The target is a DUF309 domain-containing protein from Chloroflexota.

Target sequence: MNADCDGKLPPKVLEGLRLFNEKQFFESHEELEDAWREERGQIRSLYQGVLQAAVTYFHISRGNYEGGVKMHERCMKLLKDYPDVCRGINVGKLKRDLEAVNEELKRLGEERVKEFDQSLFKDLEWNEKRLWLCDRCGTQMHEKNCKVTCPNCGNRFDCSDLNLYFD

Starting binder: QEEEEDFNEEDEEEWIRDYFVIAFAELSYYYEKLKEAGDKSKELLELLRRRLEEIKELREQGKNEEAYKVMREMMREFRERIR

In silico complex, binder last:
């Protein structure tokens, strides 16, 4: 992976993520598309993957089966090689959510797409700081003052231990 | 000759065509809501009609980027007026 996953998310990306979680998928995609067009680095494909997730959900929400299936395929191709966390976005969760959506979409089929249970459009998870995923169970860990604790299994560490300079 | 085919003109314009597909779908939603709003919506519907004619003419001339910009501006105007 050559994308810069350690950088910060631009304001337009952050706004796109918030709009996504408000189920405003058209507006979300517009913000993310602008960020994608402005970005010259390989990280732009992360923004494109997220906007295509928004477009996937938009198509399904409007009864467009073919659009939902096609955009899901494009979206997954962009996201497949990203690590589980990139620039604070939980990409691993997004990929799992997209698969669950596509599985249900195909189970319903084109003639039943308007029956799609939109509660399956799960929220994006992101942190403007880095996300901490538990290496035991994958649960998003709680971080406060660089003390990181898993609420599910009790795993813990100090984030300062991970960022040591021994020199 | 440079072999930077990743951004050829045809691929770059595909996202513009994709934008129009979903923008027209979103606009159809607004149109139905504006019809329900009655007299206040008449000015918005006339603006919509004029903008769509402009977009149609630009696309017929192959000016797809200009048509996209007009569509983006129209969608912004509608969101501001509809809240």
């Amino acid at each position: 992976m050559n994308a810069d996953c350690d950088g910060k998310l631009p304001p337009k990306v952050l706004e796109g993520l918030r709009l996504f979680n408000e189920k405003q998928f058209f507006e979300s995609h517009e913000e993310l598309e602008d960020a994608w067009r402005e970005e010259r680095g390989q990280i732009r494909s992360l923004y494109q993957g997220v906007l295509q997730a928004a477009v996937t959900y938009f198509h399904i929400s409007r009864g467009n089966y073919e659009g939902g299936v096609k955009m899901h395929e494009r979206c997954m191709k962009l996201l497949k090689d990203y690590p589980d966390v990139c620039r604070g976005i939980n990409v691993g969760k997004l990929k799992r959510d997209l698969e669950a959506v596509n599985e249900e979409l195909k189970r319903l089929g084109e003639e039943r797409v308007k029956e799609f249970d939109q509660s399956l459009f799960k929220d994006l998870e992101w942190n403007e700081k880095r996300l901490w995923l538990c290496d035991r169970c994958g649960t998003q860990m709680h971080e406060k003052n660089c003390k990181v604790t898993c609420p599910n299994c009790g795993n813990r560490f100090d984030c300062s231990d991970l960022n040591l300079y021994f020199d | 000759q440079e072999e930077e085919e990743d951004f050829n003109e045809e691929d770059e314009e595909e996202w513009i065509r994709d934008y129009f597909v979903i923008a027209f779908a979103e606009l159809s939603y607004y149109y139905e809501k504006l019809k329900e709003a009655g007299d206040k919506s008449k000015e918005l519907l006339e603006l919509l009609r004029r903008r769509l004619e402009e977009i149609k003419e630009l696309r017929e001339q192959g000016k797809n980027e200009e048509a996209y910009k007009v569509m983006r501006e129209m969608m912004r105007e509608f969101r501001e007026r509809i809240r």

All structures and binding effects here are computed, not measured.

If we introduce W15F and E26Y, we see much looser predicted binding. F15 keeps the tryptophan's contacts with target E33, W36 and R37. Y26 hydrogen-bonds to target E27 but gives up the salt bridge to target R62, and binder E65 loses its bridge to target R37. Those lost charge pairs may outweigh the new contacts.

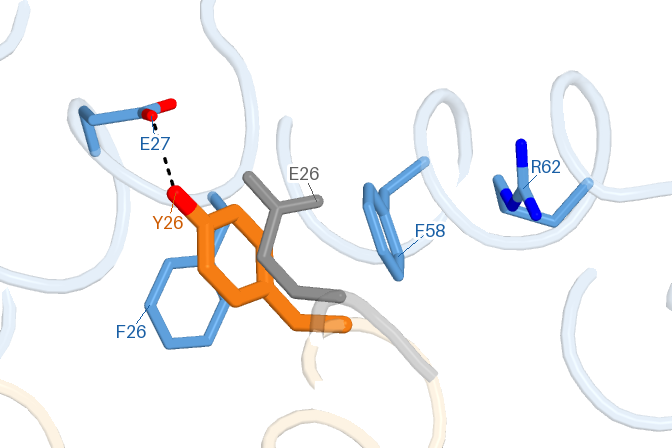
E26Y near target F26, E27, F58 and R62, with the old side chain gray, the new one orange and target residues blue. Dashes in these pictures mark polar contacts in a single prediction; the text counts only contacts that most of the models share.

Against the target, F7E, A25L, E26F and Y68F make for a far worse predicted binder. The pose shifts: L25 moves from target F58 to H59, G67 and M71, while the new phenylalanine at 26 lies against target F26, H29, V55 and F58. It cannot pair with target R62, nor can F68 hydrogen-bond to target E33. The added bulk plausibly displaces the binder's first helix.

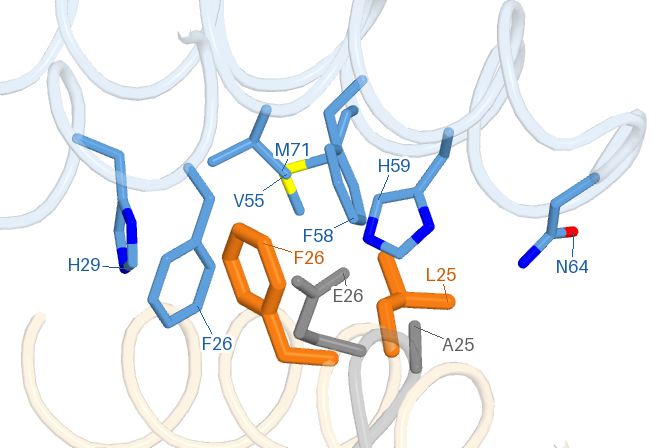
E26F and A25L near target F26, V55, F58 and M71, with the old binder laid onto the new pose.

Carrying E14M, E26Q, Y30F and R72L, the binder is predicted to interact far more weakly than the parent, and cannot be placed reliably. In the parent, E14 pairs with target R74, E26 with R62, and R72 with E30 and D34. Removing so much charge complementarity at once is a likely cause.

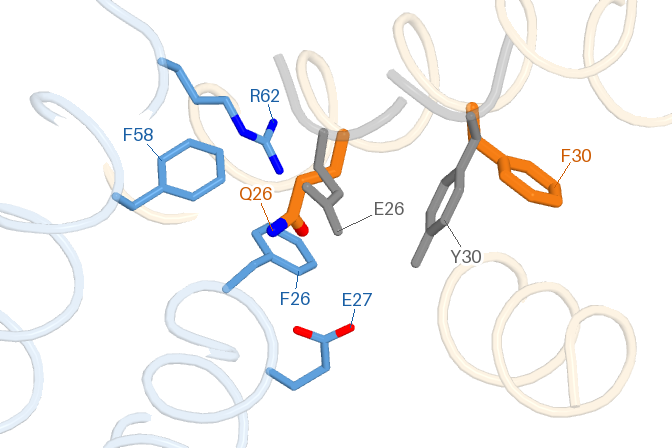
E26Q and Y30F near target F26, E27, F58 and R62, overlaid on the parent's pose.

With Y19F, I22V, E26L and R79V, predicted affinity falls far below the parent's, again without a dependable pose. Binder Y19 and R79 both make polar bonds to target E30, which phenylalanine and valine cannot replace, and L26 cannot bridge to target R62. The smaller V22 may also matter.

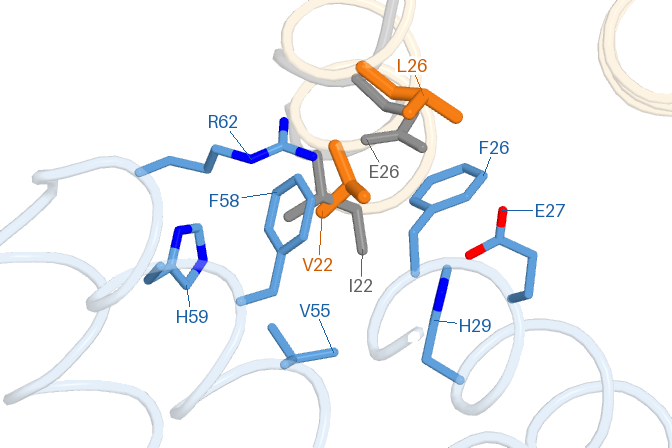
I22V and E26L near target F26, H29, V55, F58 and R62, overlaid on the parent's pose.

For the mutant with W15Y, Y19M, I22V and E65R, the computed verdict is a badly impaired binder. The pose moves, and M19 touches target V55 in place of F26, H29 and E30. Y15 gains a hydrogen bond to target E33, and V22 stays beside target F26 and F58. R65, however, turns a salt bridge with target R37 into a likely repulsion.

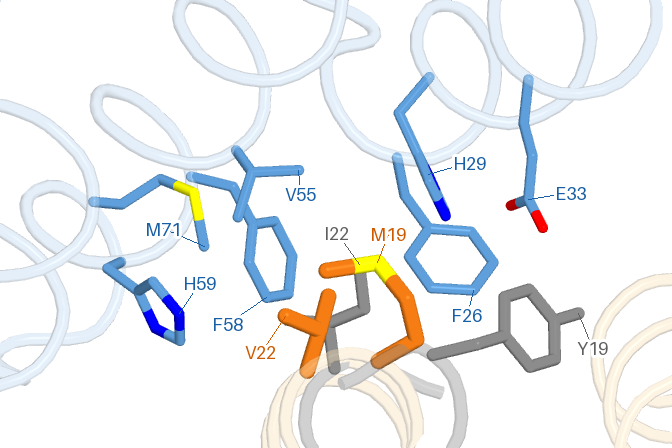
I22V and Y19M near target F26, H29, V55 and F58.

Introduce A23I and M75W, and predicted binding becomes far looser, with no trustworthy placement. Both original residues touch target F26, one from the binder's first helix and one from its third. Enlarging them together probably crowds that ring.

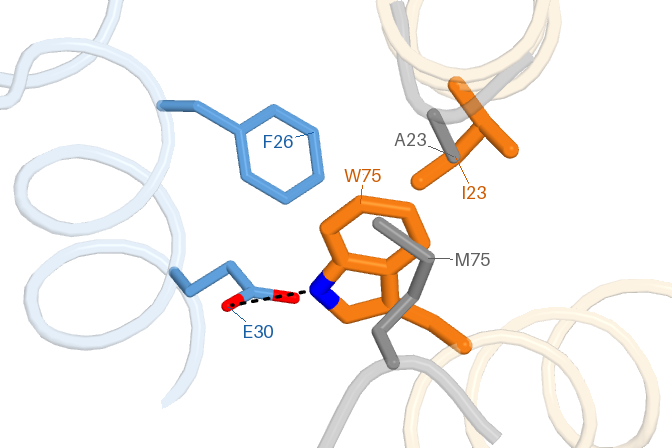
M75W and A23I near target F26 and E30.

E65Q and Y68E make a much poorer predicted binder, whose position is also uncertain. Q65 removes the charge that pairs with target R37, and E68 puts an acid where tyrosine hydrogen-bonds to target E33. A lost attraction and a new repulsion would both count against it.

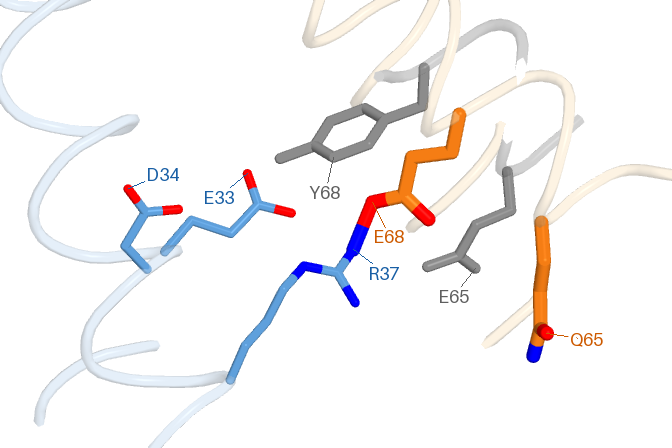
Y68E and E65Q near target E33, D34 and R37.

Carrying A25S and E26Q, the binder forms a stronger predicted interaction than the parent, and becomes the new parent. S25 keeps its contact with target F58 and adds a backbone hydrogen bond to R62. Q26 still lies against target F26 and F58, exchanging the R62 salt bridge for a hydrogen bond. My reading is that the amide keeps this arginine engaged while removing an awkward negative charge beside target E27. The serine may share the credit, and E26Q's earlier appearance shows that it cannot offset every accompanying change.

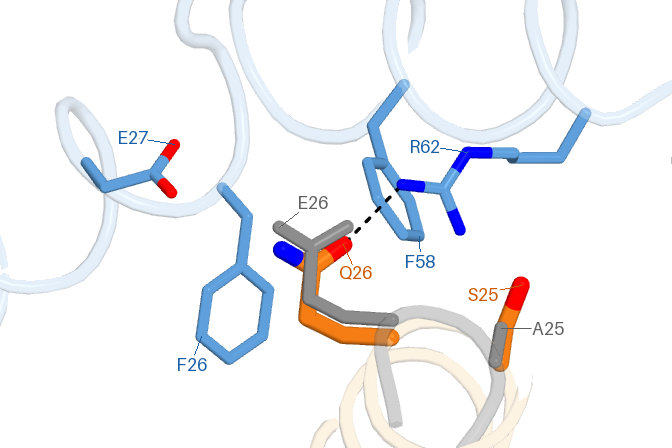
E26Q and A25S near target F26, E27, F58 and R62.

With Q26L and Y68H, predicted affinity is greatly diminished versus this parent. L26 keeps the contacts with target F26 and F58 but cannot hydrogen-bond to R62. The shorter H68 touches target R37 but loses the tyrosine's hydrogen bonds to E33 and R37, and the pose shifts. Nonpolar contact alone seems insufficient here.

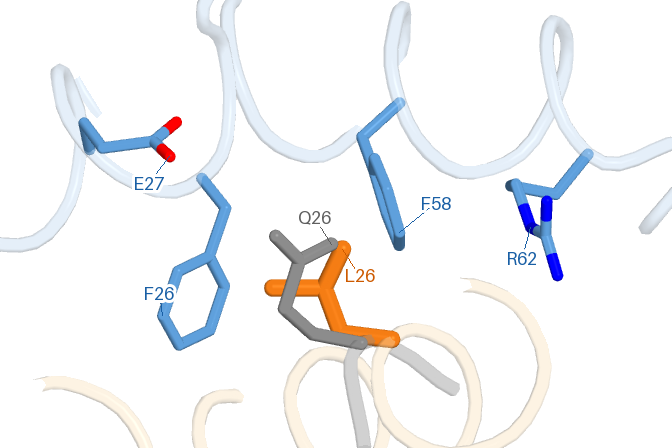
Q26L near target F26, E27, F58 and R62.

The mutant with E5N, E14R, I22V and Y29E comes out as an improved binder in the prediction, and all four mutations are carried forward. E29 adds a salt bridge to target R62, which the tyrosine merely touches; this is the most plausible gain. V22 keeps target F26, F58 and H59 while letting go of H29 and V55, and N5, in a loop, makes no stable contact. R14 replaces a salt bridge to target R74 with a like-charge pairing, so the contacts offer no reason to think it helps.

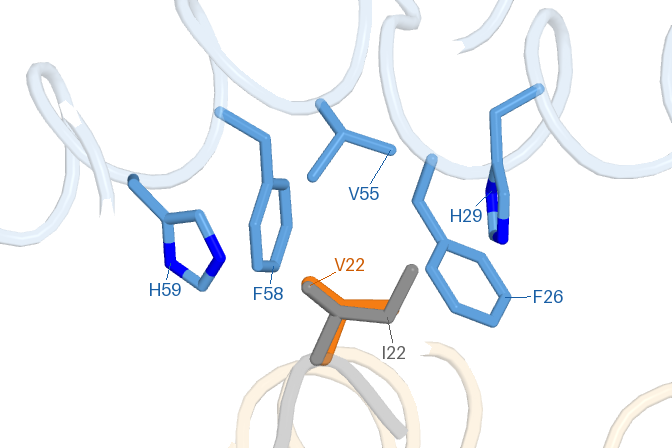
I22V near target F26, H29, V55, F58 and H59.

If we introduce W15E and A23M, predicted binding is far looser and no reliable pose emerges. Binder W15 spreads across target E33, W36 and R37, and glutamate would lose that broad surface while bringing an acid near E33. M23 again adds bulk beside target F26.

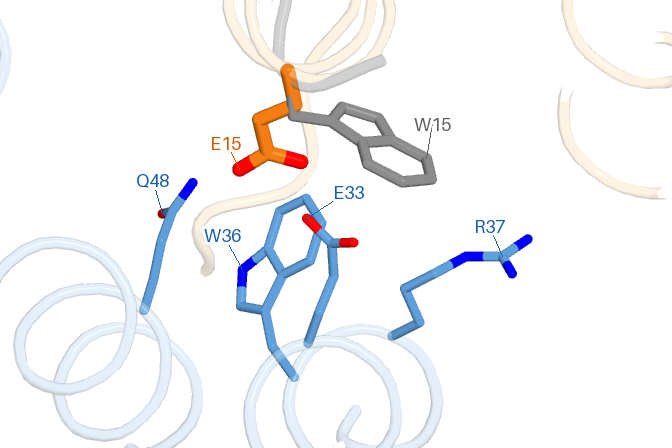
W15E near target E33, W36, R37 and Q48, overlaid on the parent's pose.

V22L and Q26E make for a worse predicted binder. L22 reaches target H29 and V55, and E26 restores the salt bridge to R62, which both look attractive. But the acid is back beside target E27, and binder Y30 loses its hydrogen bond to that residue. This supports the idea that neutrality at 26 is worth more than the bridge, although the leucine could contribute to the loss.

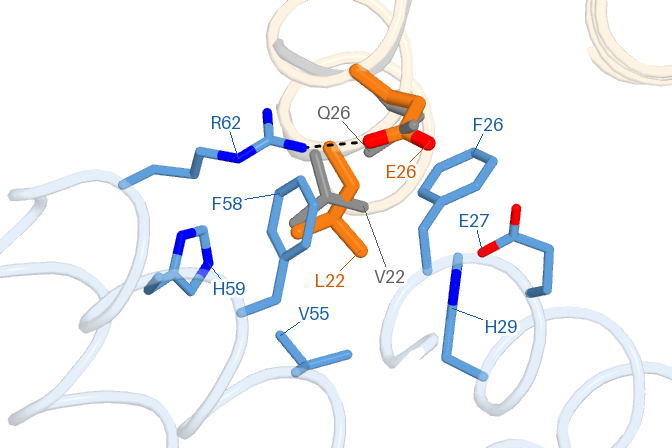
V22L and Q26E near target F26, E27, V55, F58 and R62.

Carrying D18Y, E65Q, Y68N and R79Y, the binder has a far weaker predicted interaction than the parent and no convincing placement. The mutations remove the salt bridges from D18 to target R74, E65 to R37 and R79 to E30, and shorten the side chain that reaches target E33. Any of these could be costly.

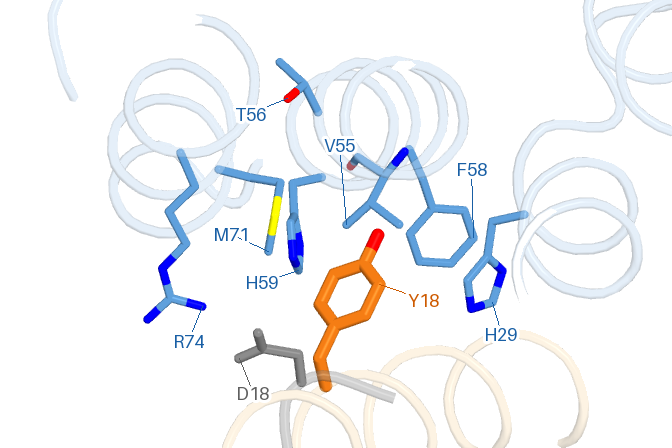
D18Y near target F58, H59, M71 and R74, overlaid on the parent's pose.

With W15Y and M75T, predicted affinity drops sharply. Y15 keeps only target W36, losing E33 and R37. T75 still touches target F26 and adds a hydrogen bond to E30, but binder Q26 slips off target F58. The new bond apparently cannot make up for the smaller side chains.

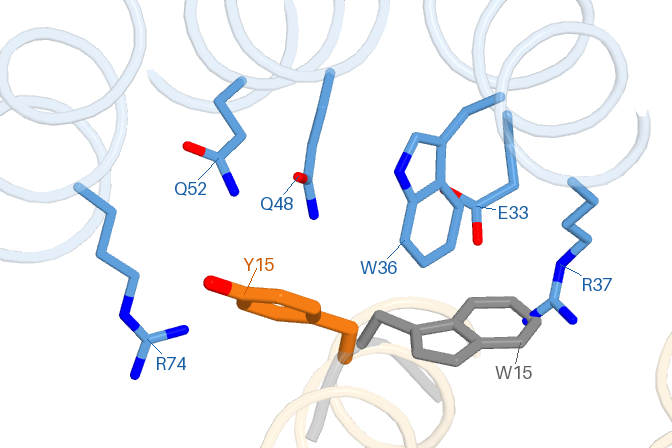
W15Y near target E33, W36, R37 and R74.

For R14S, V21F, V22L and A23W, the computed verdict is a severely impaired binder. S14 only grazes target R74, F21 finds no stable partner, and L22 again extends to target H29 and V55. W23 touches target F26, but the pose shifts, and binder Y19 loses both that ring and its hydrogen bond to target E30. Crowding around F26 is a reasonable explanation.

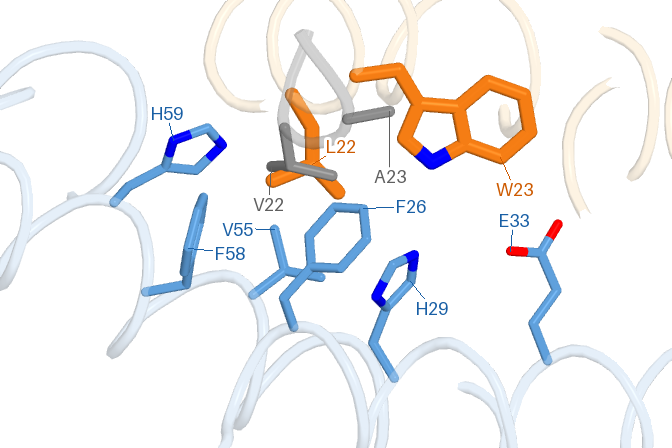
V22L and A23W near target F26, H29, V55 and F58.

The best design combines E5N, E14R, I22V, A25S, E26Q and Y29E. It is predicted to bind far better than the start, with a confidently modelled interface.

Final binder: QEEENDFNEEDEERWIRDYFVVAFSQLSEYYEKLKEAGDKSKELLELLRRRLEEIKELREQGKNEEAYKVMREMMREFRERIR

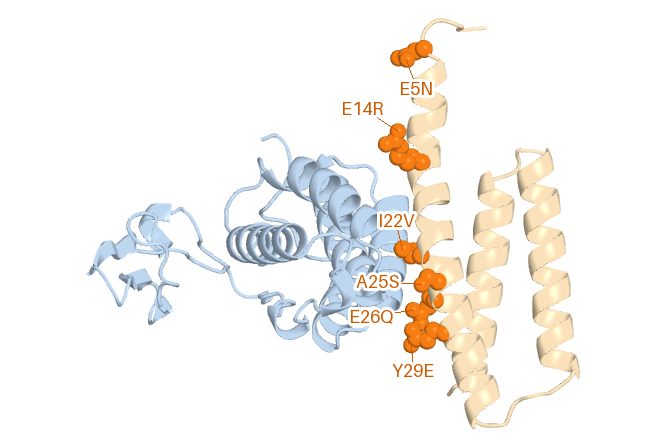
The final complex, with the target pale blue, the binder pale orange and side chains that differ from the start as orange spheres.

Every mutant changes several residues, so individual preferences remain inferences. Around target F26 and F58, the predictions favor modest side chains on the binder's first helix: valine or isoleucine at 22, alanine at 23 and serine at 25, with the flexible M75 joining from the third helix. They favor surrounding target R62 with polar partners, namely S25, a neutral Q26 and an acidic E29, which leaves no charge at 26 to oppose target E27.

Elsewhere they favor keeping the binder's broad W15 against target E33, W36 and R37, and its tyrosines at 19 and 68 for hydrogen bonds to target E30 and E33. Binder D18 and E65 should stay acidic opposite target R74 and R37, and R72 and R79 basic opposite the target's E30 and D34 patch. The changes to avoid are bulk at 23, hydrophobic or aromatic residues at 26, smaller side chains at 15, and trading these polar bonds for nonpolar contact.